The target is a leotiomyceta EthD domain-containing protein, or possibly one domain of it: MTFSILLFNYRKPGVTPAEFRAKCEALIPLIKEITGQHFPLAHTRRYLLRTEGKGETERNPTTPATVPRGSQADFDYDAIAELTFADQAAFGKFIALMQEPDNAKRIAEAEDEVMDKTKSGIVVLGETIVTTKD

The starting binder is a nanobody, numbered sequentially along its chain: QVQLQESGGGLVQAGGSLRLSCAASGSIPDFWLLGWYRQAPGKLRELVAAIFRNDFTIYADSVKGRFTISRDNAKNTVYLQMNSLKAEDTAVYYCNAAALRGNSYMVYWGQGTQVTVSS

Predicted starting complex, target first:
């Protein structure tokens, strides 16, 4: 049974959505370098569509999300990432490498430029069920 | 400034038990992750068990049903109860902790304690 998590990521004040995306994407090669064969089976990033305009929340006053239904407050995060591992043990090996002192320092320095870690969230996924056209 | 100190390691016969302790000292933050890792010679450090802020636990497959991680937040201590020990459990065991301090991600490691399981 696979082991998957979702990460909810928020940009720091003053960081643009484009800068946030560019810096987050630059982390992926670094994570691959650090973790090698223990990189997740999949690491998916989904960035909300944000445009210039009047926002409705303190966090996103000039870059509202595009929300056809619901409220801006429901979508103040900037990205959802999903990481999938073969099992919990594979996740543990990944975490061990990410937490080695030099590796952790490199990741933390890059994240600190763009990420509001006080708002970040991680949730463990249950079942993932996919239905495709056909 | 956080220091993690492991204790409880030693020599034990196969089938026996040990309880490892890891005490945090210094300016102790709110840890979102506490864990035990081990490293045998020539191998990468591997996860043994971890406990998260909400008491969600994960275990390596090789120790499930034999090892139990627990925590005492009042004492800033994490434990690893190791039962039914096997020769392949021989390793240096490291305590690990992670916390957010302001916007800074902090990771801490102990110096390790040797566990040797004789057959």
């Amino acid at each position: 049974m696979t082991f998957s998590i979702l990460l909810f990521n928020y940009r720091k004040p003053g960081v643009t959505p484009a800068e946030f995306r560019a810096k987050c994407e630059a982390l992926i090669p670094l994570i691959k370098e650090i973790t090698g064969q223990h990189f997740p089976l999949a690491h998916t990033r989904r960035y909300l569509l944000r445009t210039e305009g009047k926002g409705e929340t303190e966090r996103n006053p000039t870059t509202p999300a595009t929300v056809p239904r619901g409220s801006q407050a429901d979508f103040d995060y900037d990205a959802i990432a999903e990481l999938t591992f073969a099992d919990q043990a594979a996740f543990g090996k990944f975490i061990a490498l990410m937490q080695e002192p030099d590796n952790a320092k490199r990741i933390a320095e890059a994240e600190d430029e763009v990420m509001d870690k006080t708002k970040s969230g991680i949730v463990v996924l249950g079942e993932t069920i996919v239905t495709t056209k056909d | 400034q956080v220091q993690l100190q492991e204790s409880g390691g030693g020599l034990v016969q196969a089938g026996g038990s040990l309880r490892l302790s890891c005490a945090a000292s210094g300016s102790i933050p709110d840890f979102w992750l506490l864990g035990w890792y081990r490293q045998a010679p020539g191998k990468l450090r591997e996860l043994v068990a971890a406990i998260f802020r909400n008491d969600f636990t994960i275990y390596a497959d090789s120790v499930k049903g034999r090892f139990t991680i627990s925590r005492d937040n009042a004492k800033n201590t994490v434990y690893l109860q190791m039962n039914s020990l096997k020769a392949e459990d021989t390793a240096v065991y490291y305590c690990n902790a992670a916390a957010l301090r302001g916007n800074s991600y902090m990771v801490y490691w102990g110096q390790g304690t040797q566990v040797t399981v004789s057959s």

All structures and binding effects here are predicted by computer, not measured.

## Trial 1

Is the nanobody predicted to bind less or more avidly with Asn103→Ser in CDR3? Far less avidly.

Asn103 hydrogen-bonds to the target's Asp112 and the backbone of its Met115 and Lys117, while resting against Lys117. The serine variant yields no reliable complex. An amide can both donate and accept hydrogen bonds, and serine's shorter hydroxyl side chain probably cannot span these partners. The starting design remains the template, the best design so far.

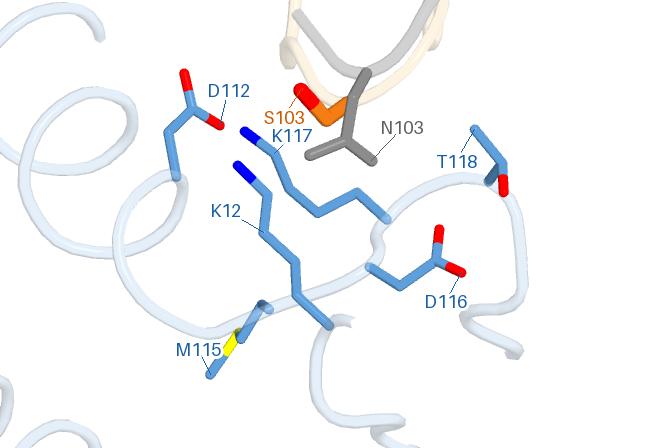
Asn103→Ser, with the old side chain gray, the new one orange and target residues, including Asp112, Met115 and Lys117, blue. Here and below, any dashes link polar atoms that lie close in one sampled model; the discussion ignores those that don't recur across predictions.

## Trial 2

Where does Phe56→Leu with Leu100→Thr land relative to the template? Far below it, in the prediction.

Phe56 in CDR2 lies against the target's Phe3 and Val124, and Leu100 in CDR3 against its Lys117 and Thr118. The variant cannot be placed with confidence. Both replacements shrink a nonpolar surface, so either could be responsible.

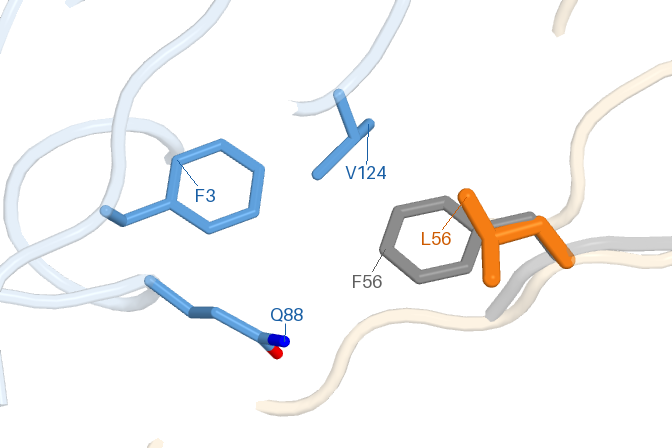
Phe56→Leu, laid onto the template's pose, near the target's Phe3, Gln88 and Val124.

## Trial 3

In what direction, if any, would Leu33→Ile, Gly102→Ser, Asn103→Arg and Tyr105→Asp move predicted binding? Downward.

Arg103 forfeits the asparagine's hydrogen bonds and only grazes the target's Asp112, despite their opposite charges. Asp105 loses the tyrosine's contact with target Lys117. Positions 33 and 102, already marginal, touch even less, although the binder's Trp32 gains contact with target Ile122. The lost hydrogen bonds are a plausible cause, but no replacement is isolated.

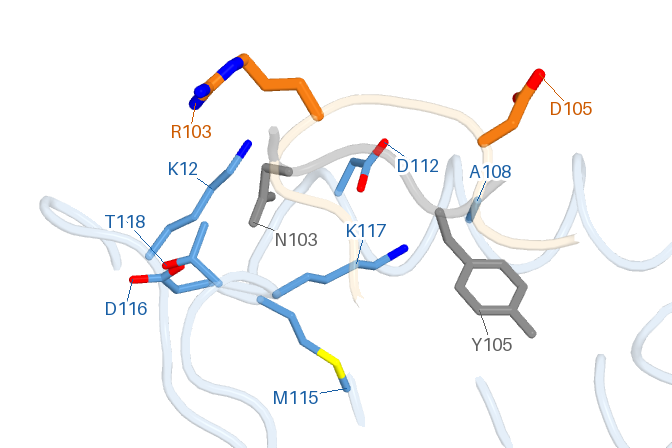
Asn103→Arg and Tyr105→Asp near the target's Ala108, Asp112 and Lys117.

## Trial 4

Should we expect Asn96→Arg with Asn103→Asp to bind less or more avidly than the template? Much less avidly.

No dependable binding arrangement emerges. Asn96, at the base of CDR3, only brushes the target's Gln99, and arginine adds bulk there. Asp103 keeps asparagine's shape but loses its hydrogen-bond donor and brings negative charge toward target Asp112. Either might do the damage.

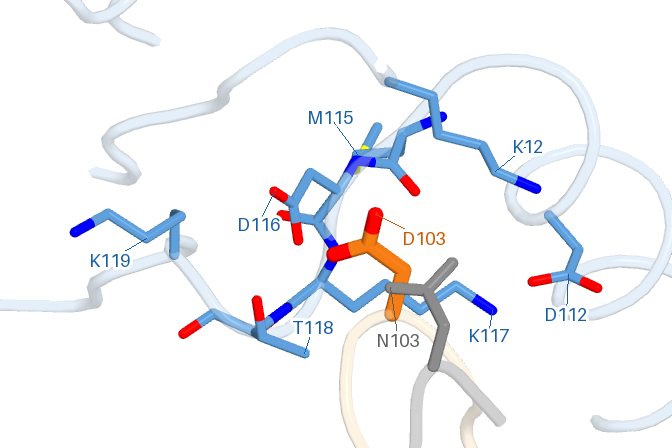
Asn103→Asp, laid onto the template's pose, near the target's Asp112, Met115 and Lys117.

## Trial 5

Where does the prediction place Asn96→Tyr with Tyr105→Phe? Far below the template.

Again the complex is unresolved. Phenylalanine retains the ring that lies against the target's Lys117, shedding only a hydroxyl. A large ring at position 96, beside target Gln99, seems the more disruptive replacement, though it is not tested alone.

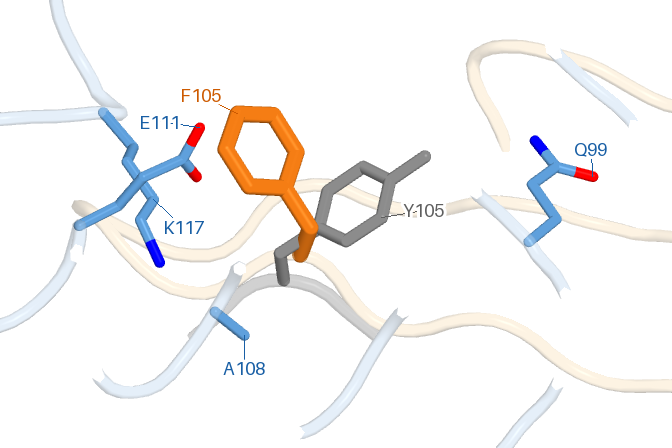
Tyr105→Phe, laid onto the template's pose, near the target's Gln99, Ala108 and Lys117.

## Trial 6

Which way, if any, would Tyr105→Thr alone move predicted binding? Upward.

Where tyrosine leans on the target's Lys117, threonine hydrogen-bonds to it, while the binder's Leu100 loses contact with target Thr118. A smaller, polar side chain may suit this charged neighborhood better than a ring. The Thr105 variant becomes the template.

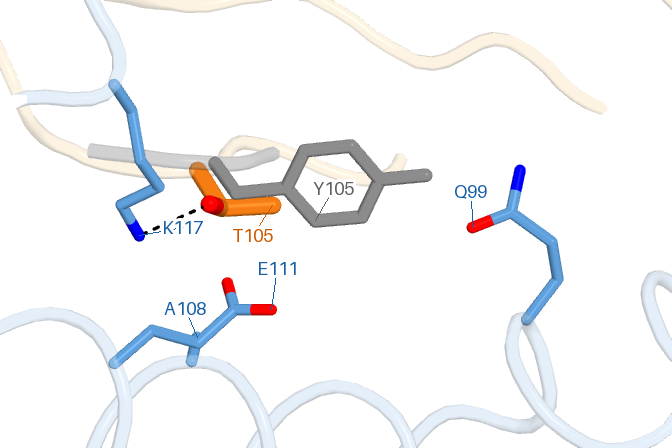
Tyr105→Thr near the target's Ala108, Glu111 and Lys117.

## Trial 7

Is the Ile58→Leu variant modelled as binding less or more avidly than the template? Less avidly.

Both side chains at this CDR2 position rest against the target's Gln88 and Phe91, so the contacts do not explain the drop. Isoleucine branches nearer the backbone, which may suit the local strand better. Ile58 stays.

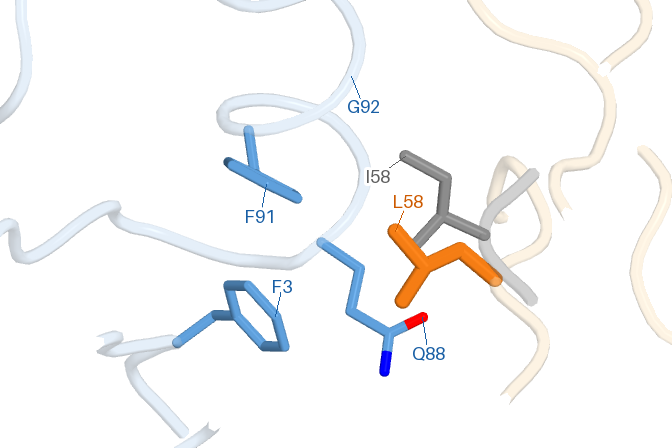
Ile58→Leu near the target's Phe3, Gln88 and Phe91.

## Trial 8

Where does Thr57→Ser land relative to the template? About on par, by prediction.

Either residue merely skims the target's Gln88, so threonine's extra methyl group apparently matters little. The binder's Val107 and Trp109 lose some contact with target Gln99, at no evident cost. The template keeps Thr57.

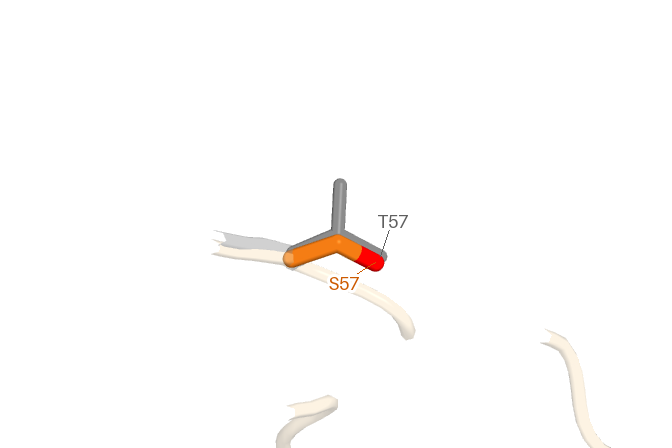
Thr57→Ser, with no target residue close enough to be drawn.

## Trial 9

In what direction would Leu100→Tyr shift computed binding? Sharply downward.

Leucine nestles against the target's Lys117, whereas tyrosine gives up that contact and only just reaches target Ile122. New contacts, from the binder's Ile58 to target Phe3 and from its Tyr59 backbone to target Gln88, do not compensate. The ring is probably too large for leucine's place.

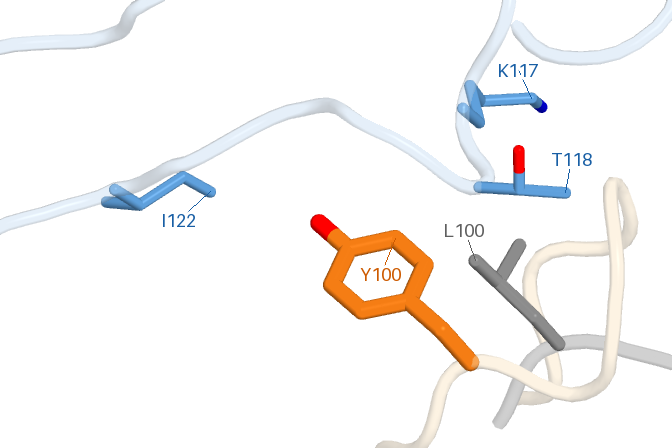
Leu100→Tyr near the target's Lys117, Thr118 and Ile122.

## Trial 10

Would Phe52→Val with Phe56→Trp be expected to bind less or more avidly? Far less avidly.

In the template, Phe52 meets the target's Phe91, and Phe56 covers its Phe3, Gln88 and Val124. The variant finds no convincing position. Shrinking one side chain while enlarging the other may spoil the fit to this largely hydrophobic patch, but their effects cannot be separated.

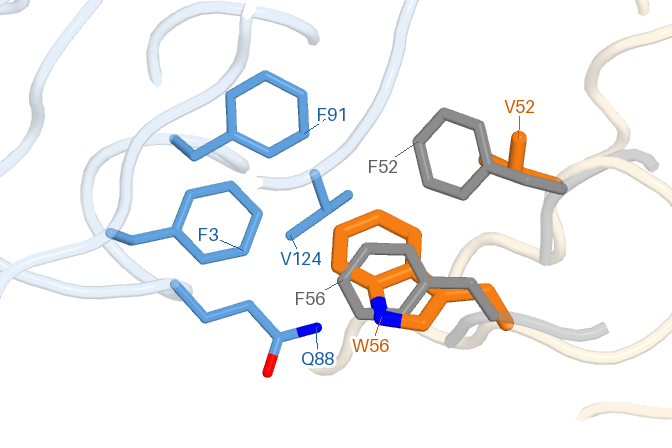
Phe56→Trp and Phe52→Val near the target's Phe3, Gln88, Phe91 and Val124.

## Trial 11

Where do Leu33→Tyr, Leu100→Thr, Asn103→His and Val107→Thr together leave predicted binding? Far below the template's.

The binder's Leu33 and Val107 normally press against the target's Gln99, Leu100 against its Lys117, and Asn103 hydrogen-bonds to the backbone of its Met115, Lys117 and Thr118. With all four disturbed, no trustworthy complex forms, and no single replacement can be blamed.

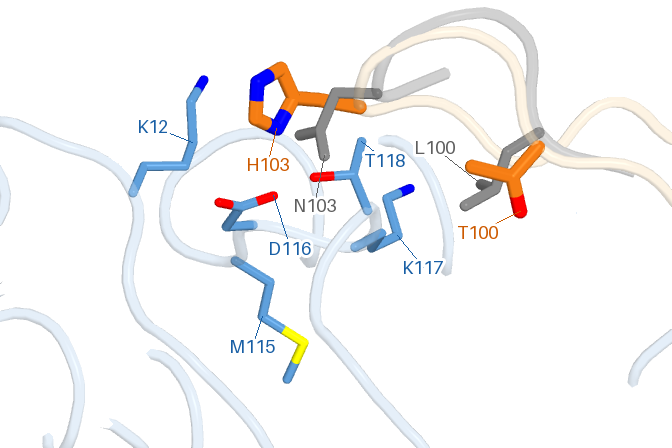
Asn103→His and Leu100→Thr, laid onto the template's pose, near the target's Met115, Lys117 and Thr118.

## Trial 12

Which way, if any, would Pro29→Leu, Leu33→Ile, Arg101→Val and Thr105→Asp move predicted binding? Upward.

The replaced residues offer little explanation. Positions 29 and 101 make no lasting target contact before or after, Ile33 eases away from the target's Gln99, and Asp105 trades the hydrogen bond to its Lys117 for glancing contacts with Ala108 and Lys117.

Elsewhere, the binder's Tyr37 gains a hydrogen bond to target Gln99, Asn103 regains one to target Asp112, and Phe52 takes over target Val124 from Phe56. The benefit may therefore be indirect. Ile33 and Asp105 also appeared in trial 3, a reminder that a group's outcome does not judge each member. All four replacements enter the template.

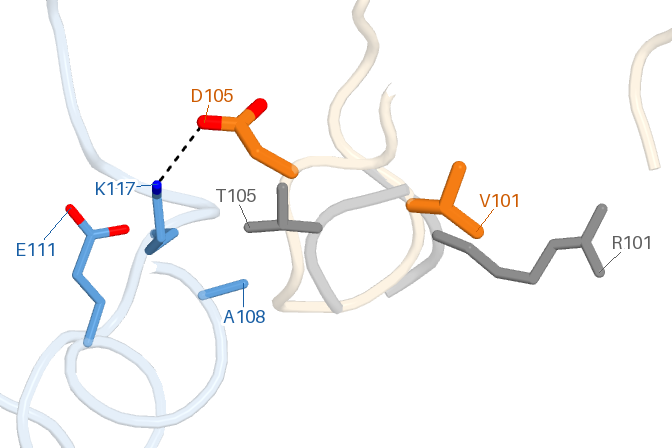
Thr105→Asp and Arg101→Val near the target's Ala108, Glu111 and Lys117.

## Trial 13

Is a variant with Thr57→Ile, Ile58→Val, Asn103→Asp and Asp105→Leu predicted to bind less or more avidly? Much less avidly.

Its placement on the target is uncertain. Positions 57 and 105 had only light contacts, but valine shortens the side chain against the target's Gln88 and Phe91, and Asp103 again puts an acid where the amide bonded to target Asp112. Those two are the likelier suspects.

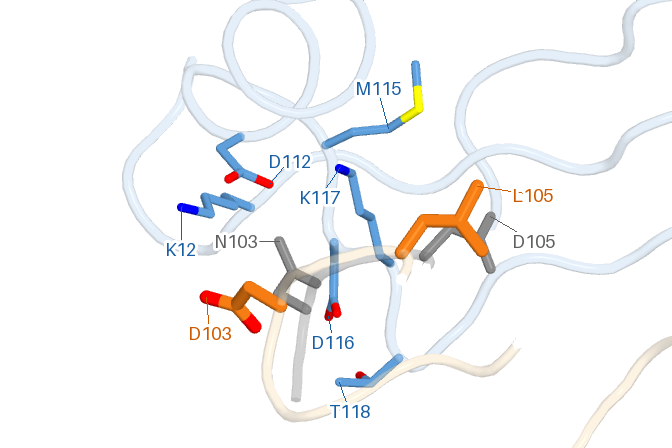
Asn103→Asp and Asp105→Leu near the target's Asp112, Met115 and Lys117.

## Trial 14

Where does Leu100→Ile with Ser104→Arg land in the prediction? Above the template.

Ser104 has no consistent target contact. Arginine stretches along the target's Ala108, Glu109 and Asp112, forming a salt bridge with Asp112. Ile100 keeps leucine's contact with target Lys117 but loses Thr118. A long, positive side chain on an acidic helix is the natural explanation, although the pair is only tested together. Both join the template.

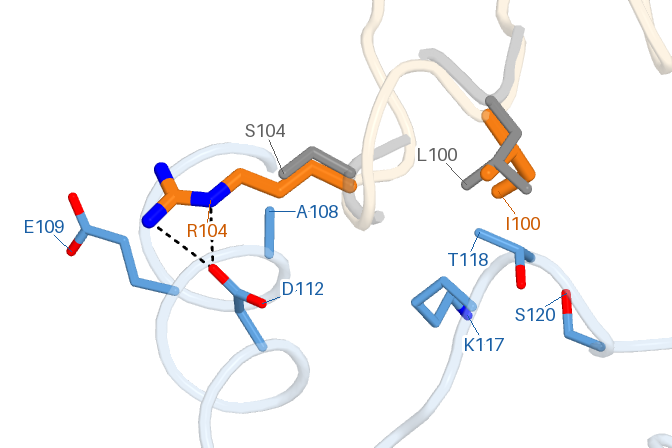
Ser104→Arg and Leu100→Ile near the target's Ala108, Glu109, Asp112 and Lys117.

## Trial 15

In what direction would Phe56→Ala with Asp105→Tyr move expected binding? Steeply downward.

No credible complex results. Alanine removes the ring lying against the target's Phe3 and Gln88, while tyrosine adds bulk where Asp105 just brushed its Ala108. Since the starting design accommodates Tyr105, losing Phe56 seems the larger problem, though tyrosine may also contribute.

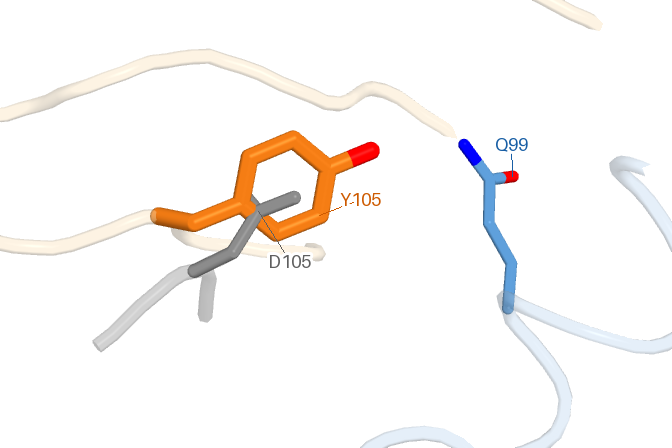
Asp105→Tyr near the target's Gln99.

## What the target favors

The best design comes from trial 14 and is predicted to bind far better than the start. It carries Pro29→Leu, Leu33→Ile, Leu100→Ile, Arg101→Val, Ser104→Arg and Tyr105→Asp: QVQLQESGGGLVQAGGSLRLSCAASGSILDFWILGWYRQAPGKLRELVAAIFRNDFTIYADSVKGRFTISRDNAKNTVYLQMNSLKAEDTAVYYCNAAAIVGNRDMVYWGQGTQVTVSS

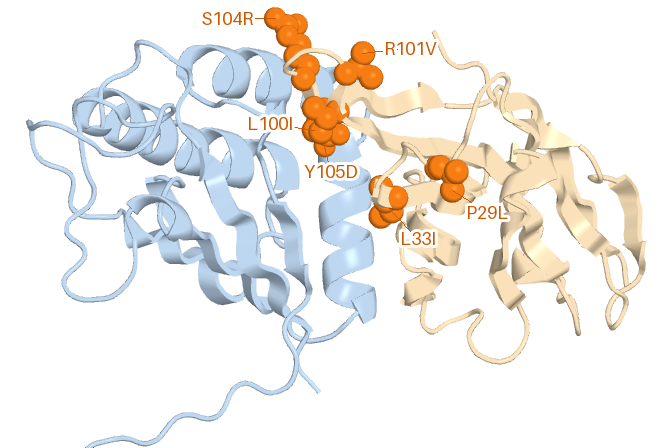
The final complex, with the target pale blue, the binder pale orange and side chains that differ from the start as orange spheres.

So what does this target want? The predictions favor a hydrophobic CDR2, with Phe52, Phe56 and Ile58 covering the target's Phe3, Gln88, Phe91 and Val124. In CDR3 they favor asparagine's amide at 103, bonded to the target's Asp112 and nearby loop backbone, with leucine or isoleucine at 100 against its Lys117. Arginine at 104 appears to suit the acidic helix, and a small polar residue at 105 is compatible with the best designs.

The modelled interface also rests on positions never varied: the binder's Tyr37 and Trp109 hydrogen-bond to target Gln99, Arg45 forms a salt bridge with target Glu100, and Trp32 meets target Ile122.

The predictions argue against serine at 103, tyrosine at 100 and leucine at 58. On the weaker evidence of combined replacements, they also discourage other substitutes for Asn103, resizing either CDR2 phenylalanine, and adding bulk at 96.